Substitutions in a minibinder against endoribonuclease YbeY

The binder covers a surface of alphaproteobacterial endoribonuclease YbeY that runs from a helical patch of phenylalanine and leucine side chains onto neighboring strands and loops, where aromatic residues lie among glutamates. The 88-residue minibinder meets this surface with its first and third helices. All structures and effects on binding are computed rather than measured, and reflect how a structure prediction model judges the interface.

Target sequence: MRSNYKINIFLENKKWLNKKIFNSKKIMEYYFKSLATMAIKECLLKPKFKKFRNVKININLILSDDNFLKKLNTNFLNKKKSTNVLSFPNENFFKKKENFLGEIYLSYELCKKEAKKFKMNEKQRSGHLIIHGILHLFGFNHETKKDEKKMIAVESKILNFLGINYY

Starting binder sequence: SRARRLLRRLRRLFWRALTGDLGDEEAERRAREIFSRVPRGELEFFLEFSERKVRRFYASSSSSSEKRRLRRLLAVIEEEKRRAKARR

Co-folded model of the target and the binder:
Amino acid sequence: MRSNYKINIFLENKKWLNKKIFNSKKIMEYYFKSLATMAIKECLLKPKFKKFRNVKININLILSDDNFLKKLNTNFLNKKKSTNVLSFPNENFFKKKENFLGEIYLSYELCKKEAKKFKMNEKQRSGHLIIHGILHLFGFNHETKKDEKKMIAVESKILNFLGINYY
Amino acid sequence: SRARRLLRRLRRLFWRALTGDLGDEEAERRAREIFSRVPRGELEFFLEFSERKVRRFYASSSSSSEKRRLRRLLAVIEEEKRRAKARR
């Protein structure tokens, strides 16, 4: 079956090509595309997104580094939003049915550090961060405890499908 | 921040240019206007970020007309980068 979802992966730091984690660039891209697709499908199950279920959805996933994400935070975002993943949603996707949902930037170094901290491998941690970034593009947040619970519930459902135990 | 608001304006402009809803010369004029409003201390990074975004859209496009329009916008960005460096 043909997918309405296009996940464009941009390798902007070659440290992501770690053969201990992914045997090849192709395998890494397949993994990230599969995760992003699953997260998009789960978000589209929500009633508020029903009218977007047949819309073409494009996402850019930028495999980046800590130095560049720090520049993004300094120049474009307040310090409250400094995370290991940054999402830039396209506001007009939901308003004007444009087919570009937004961009997600990942930090290699923070992904590696957090994988060690949470005693998981970098493949699992990067997968969770992609799911997290996708949810942000759909407007999920964790500004209140209620919002955080909603976001965690969706993330946990997707992670369970993948067999990833977070904690 | 002012840079974040200007980035949203530029993103909307790029989309209109990309889809052909805005003529090439008008798109270029509006892009230069947005760049002129970016604070001097933030301009170099703003231009770098914008260039990377345009290049990503170019790489992912299969439309020759979209690629042509993106090349024109890229040229504006590259010109502004040269001007910003000359002022250092």

The starting design is the current lead until a variant replaces it. The first variant carries Phe45Tyr in binder helix 3, where the phenylalanine nestles among target Phe68, Lys71, Leu72, Asn75 and Phe76. This yields a binder predicted to grip the target far less firmly than the current lead. No reliable bound arrangement emerges, possibly because the largely nonpolar site cannot accommodate the added hydroxyl.

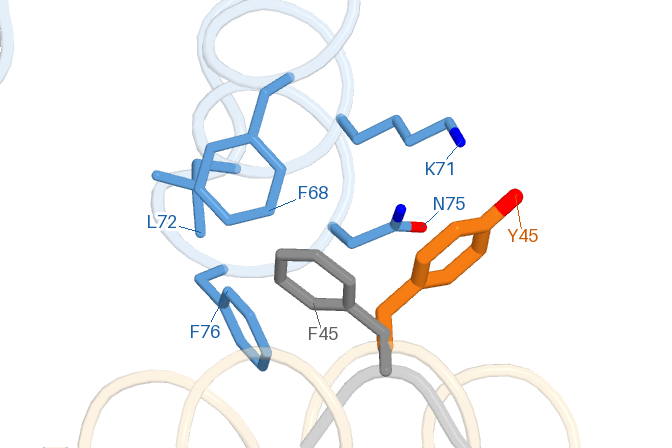
Binder Phe45Tyr, with the old side chain in gray, the new one in orange, and target Phe68, Lys71, Leu72, Asn75 and Phe76 in blue. Each close-up shows one of several predicted models, with close polar atoms joined by dashes; the description keeps to bonds found in a majority of the models.

The next variant combines Arg4Lys in helix 1 with Arg52Lys in helix 3. Binder Arg4 rests on target Phe76, while Arg52 forms a salt bridge with target Glu12 and touches Phe68. With both substitutions made, binding would probably be little changed, so neither is kept. Lys4 meets target Leu77 and Lys52 stays on Phe68, but the Glu12 bridge disappears, as does one between binder Arg11 and target Glu91. Both bridges appear dispensable here.

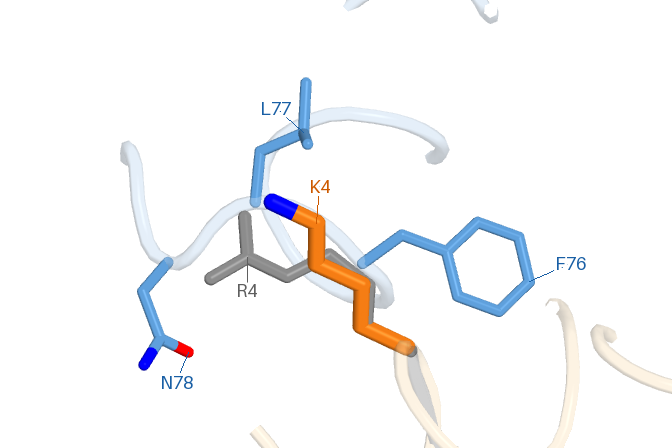
Binder Arg4Lys beside target Phe76, Leu77 and Asn78.

Phe49Tyr alters a helix 3 ring lying against target Leu72, Phe76 and Tyr105. Following this substitution, the target is expected to be bound better, and the variant becomes the current lead. Tyr49 keeps Leu72 and Phe76 but leaves Tyr105; binder Ala3 also loses target Phe76, and Arg11 its bridge to target Glu91. These contacts do not explain the gain.

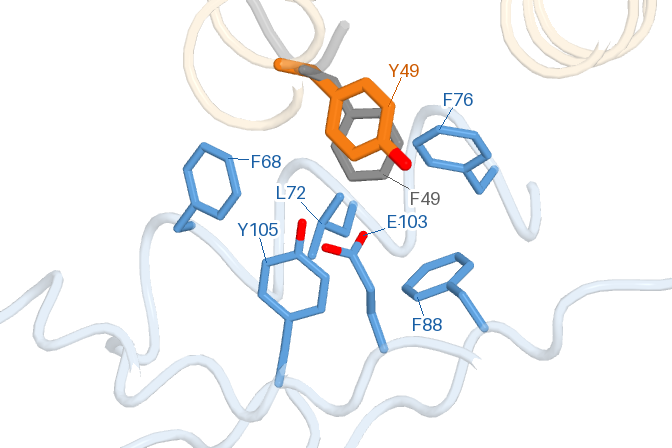
Binder Phe49Tyr among target residues including Leu72, Phe76 and Tyr105.

Phe45Met replaces the binder ring seated in the target's helical patch. With methionine, modelled binding comes out weaker than for the current lead. Met45 reaches the same target residues, suggesting that a flexible chain fills the site less well than a flat, rigid ring.

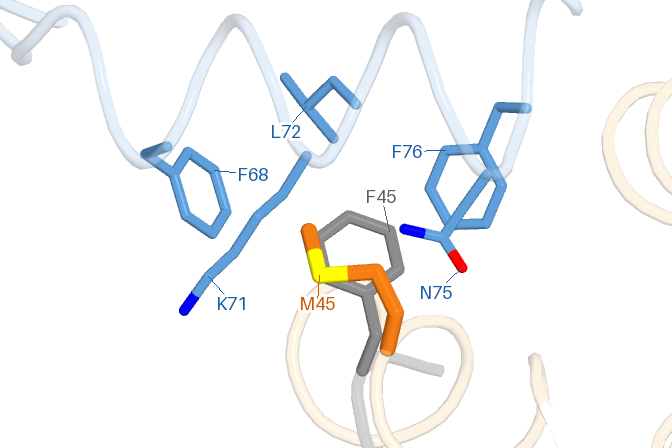
Binder Phe45Met against target Phe68, Lys71, Leu72, Asn75 and Phe76.

Arg4Lys now appears alone, at an arginine that only grazes target Asn75, Phe76 and Leu77 in the current lead. The predicted hold on the target is neither appreciably tighter nor looser, and arginine stays. Lys4 leans on target Phe76, so either long, basic side chain seems adequate.

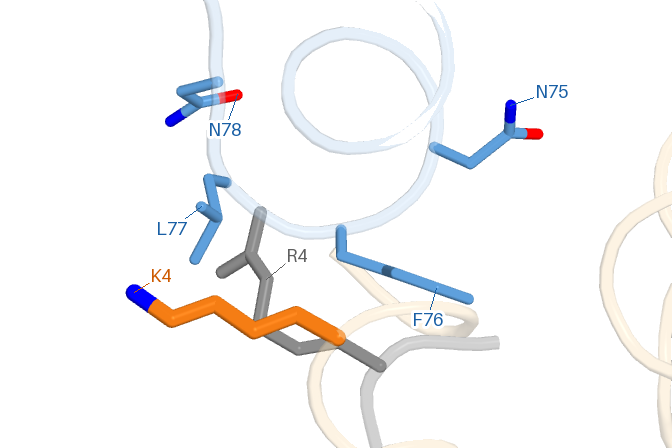
Binder Arg4Lys near target Asn75, Phe76, Leu77 and Asn78.

Tyr49Ile and Arg52Glu come together in helix 3, where Tyr49 covers target Leu72 and Phe76, and Arg52 engages target Glu12 and Phe68. If both go ahead, the current lead is predicted to remain by far the better binder. The variant cannot be placed on the target with confidence. Lost aromatic packing and repulsion from Glu12 are both plausible causes, but cannot be separated.

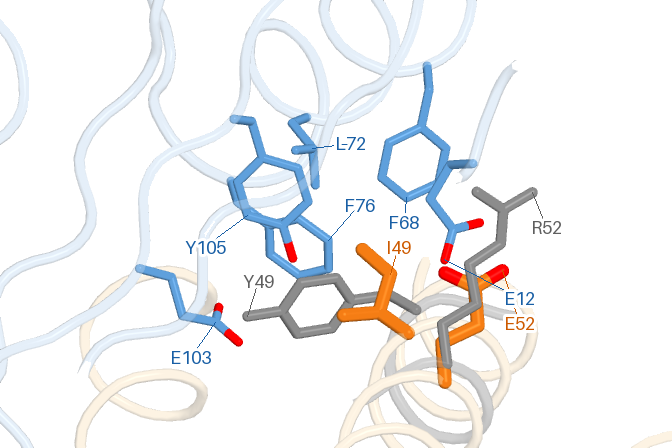
Binder Tyr49Ile and Arg52Glu with target residues including Glu12, Phe68, Leu72 and Phe76.

Phe57Arg changes the helix 3 residue that lies against target Phe100. It yields a binder expected to grip the target much less firmly than the current lead. The modelled complex becomes uncertain, perhaps because a charged group is a poor replacement for ring-to-ring packing.

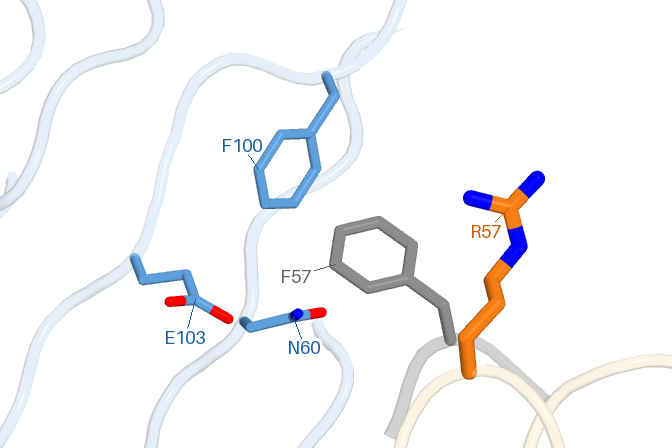
Binder Phe57Arg near target Asn60, Phe100 and Glu103.

Phe57Leu exchanges the same partner of target Phe100 for an aliphatic side chain. If it were made, predicted binding would be compromised relative to the current lead. Leu57 finds no lasting contact with the target, which suggests that this position needs the reach or shape of the ring as well as nonpolar character.

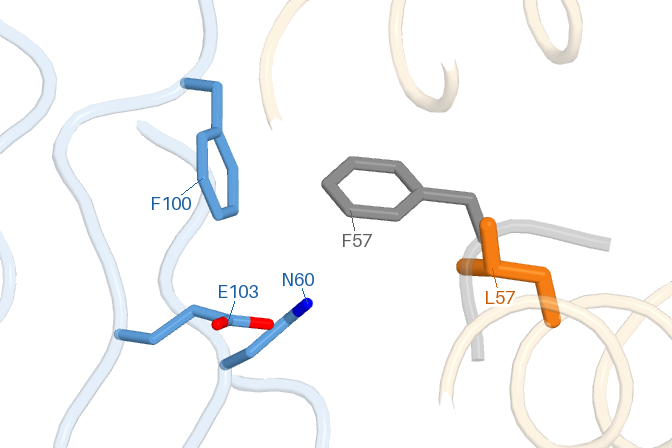
Binder Phe57Leu near target Asn60, Phe100 and Glu103.

Trp15Leu lies in helix 1, where the tryptophan hydrogen-bonds to target Glu98 and presses against both Glu98 and Phe100. Following this substitution, the target is predicted to be bound better, and the variant becomes the current lead. Leu15 contacts target Asn90 and Phe100, and binder Leu18 now reaches Phe100 too. The smaller side chain may let the helix settle around that ring, outweighing the lost hydrogen bond.

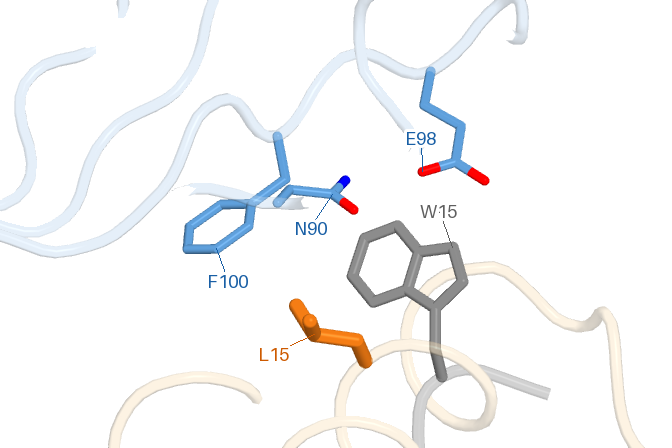
Binder Trp15Leu beside target Asn90, Glu98 and Phe100.

Arg12His replaces a helix 1 arginine that lies along target Glu91 and forms a salt bridge with it. With histidine, computed binding comes out stronger, making this the current lead. His12 has no persistent target partner, and binder Phe45 loses touch with target Leu72, so the contacts leave the improvement unexplained.

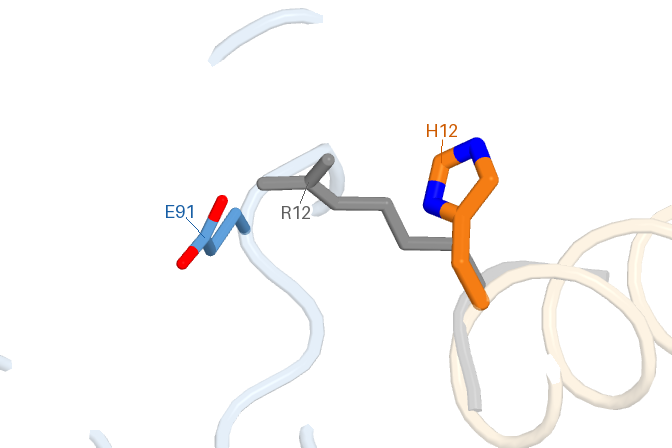
Binder Arg12His beside target Glu91.

The next variant pairs His12Arg, at that unengaged histidine, with Ser60Thr in helix 3. Binder Ser60 makes a backbone hydrogen bond to target Lys6 and touches target Asn8. The predicted effect is a tighter hold, and both substitutions enter the current lead. Arg12 merely brushes target Glu91, while Thr60 hydrogen-bonds to target Asn60 and meets Phe100. Threonine is the only difference from the lead that preceded Arg12His, so it probably supplies the gain, perhaps by offering a methyl group for packing alongside its hydroxyl.

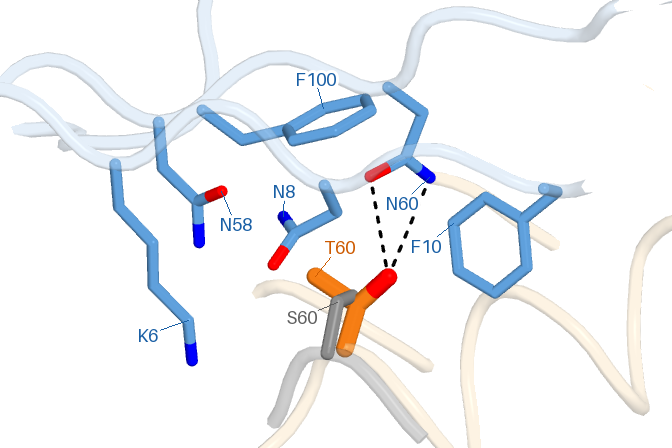
Binder Ser60Thr among target residues including Lys6, Asn8, Asn60 and Phe100.

Arg11Gln and Leu15Trp both fall in helix 1. Arg11 lies across target Phe76 and Phe88 and hydrogen-bonds to the Pro89 backbone, while Leu15 touches target Asn90 and Phe100. If the pair goes ahead, the current lead is expected to remain much the better binder. Gln11 makes no stable contact, and Trp15 returns to target Glu98 and Phe100. Binder Arg4, Leu7 and Arg8 lose contacts at target Asn75 and Phe76 while helix 3 gains some, suggesting an unfavorable shift in how the binder sits.

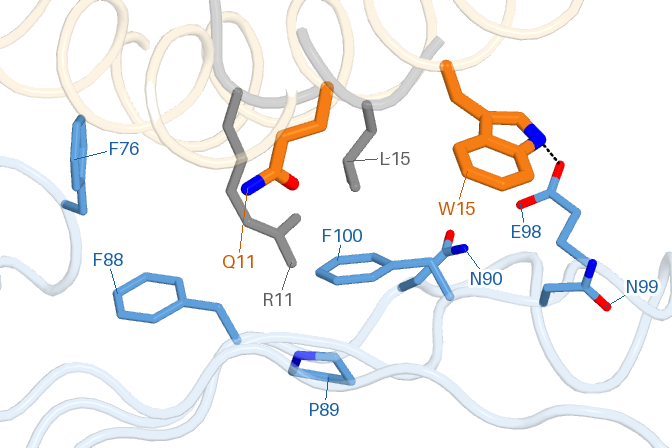
Binder Arg11Gln and Leu15Trp with target residues including Phe76, Phe88, Pro89, Glu98 and Phe100.

Leu15Trp, at the leucine touching target Asn90 and Phe100, is next combined with Arg16Glu, at a helix 1 position with no regular target partner. This yields a binder predicted to grip far less firmly than the current lead. Trp15 again hydrogen-bonds to target Glu98, Glu16 stays unengaged, and binder Leu7 and Arg8 lose target Asn75 and Phe76, respectively. The recurring pattern implicates the bulky tryptophan, although added negative charge facing an acidic surface may contribute.

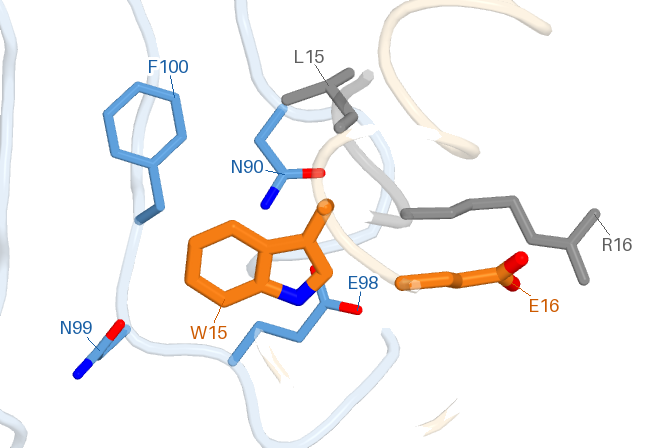
Binder Leu15Trp and Arg16Glu with target Asn90, Glu98, Asn99 and Phe100.

Phe45His changes the binder ring that now contacts target Phe68, Lys71, Leu72 and Asn75. If it were made, modelled binding would be severely compromised relative to the current lead. No dependable complex is obtained. As with tyrosine, a more polar ring seems ill suited to this patch.

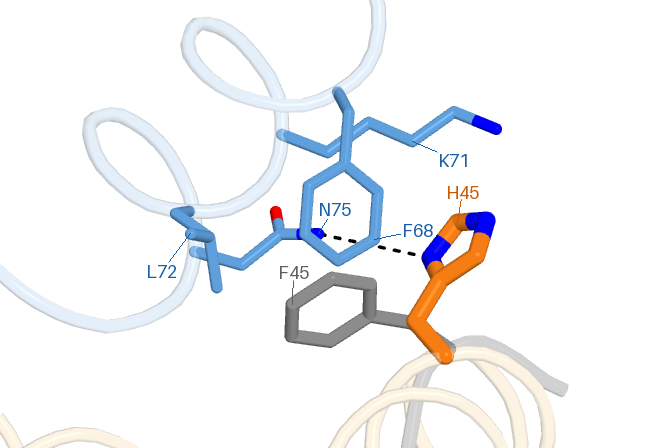
Binder Phe45His against target Phe68, Lys71, Leu72 and Asn75.

Arg11Gln alone replaces the arginine spanning target Phe76, Phe88 and Pro89. Following this substitution, the target is expected to be bound worse than by the current lead. Gln11 keeps the backbone hydrogen bond but leaves both rings. Binder Leu7 moves from target Asn75 to Phe88, Arg8 trades target Phe76 for a Glu91 salt bridge, and binder Arg12 approaches the like-charged target Lys96. Arginine's length may help seat helix 1. The loss is smaller than when Leu15Trp accompanies it, supporting a separate cost for tryptophan.

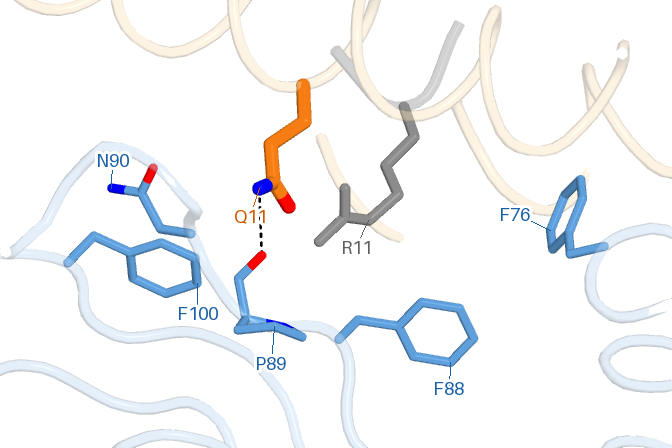
Binder Arg11Gln near target residues including Phe76, Phe88 and Pro89.

The best design overall carries Trp15Leu, Phe49Tyr and Ser60Thr. Its interface is confidently modelled, and it is predicted to bind far better than the starting design.

Final binder sequence: SRARRLLRRLRRLFLRALTGDLGDEEAERRAREIFSRVPRGELEFFLEYSERKVRRFYATSSSSSEKRRLRRLLAVIEEEKRRAKARR

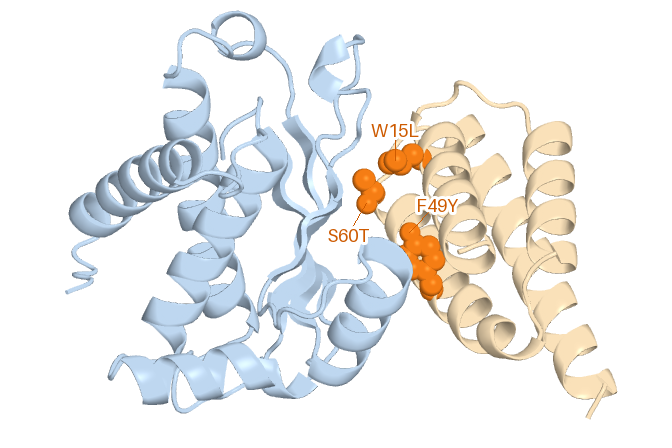
The whole final complex, with the target in pale blue, the binder in pale orange and the side chains changed by Trp15Leu, Phe49Tyr and Ser60Thr as orange spheres.

The predictions favor a binder that packs against two nonpolar areas of the target. Around target Phe68, Leu72 and Phe76, they prefer phenylalanine at binder position 45, tyrosine at 49 and arginine at 11, which also reaches target Phe88 and the Pro89 backbone. Around target Phe100, they prefer phenylalanine at binder position 57, leucine at 15 and threonine at 60. Binder Arg52, Lys53 and Arg56 complement target Glu12 and Glu103, although lysine is tolerated at binder positions 4 and 52, and positions 53 and 56 are untested. The predictions disfavor polar rings or methionine at 45, arginine or leucine at 57, tryptophan at 15, glutamine at 11, and isoleucine at 49 combined with glutamate at 52.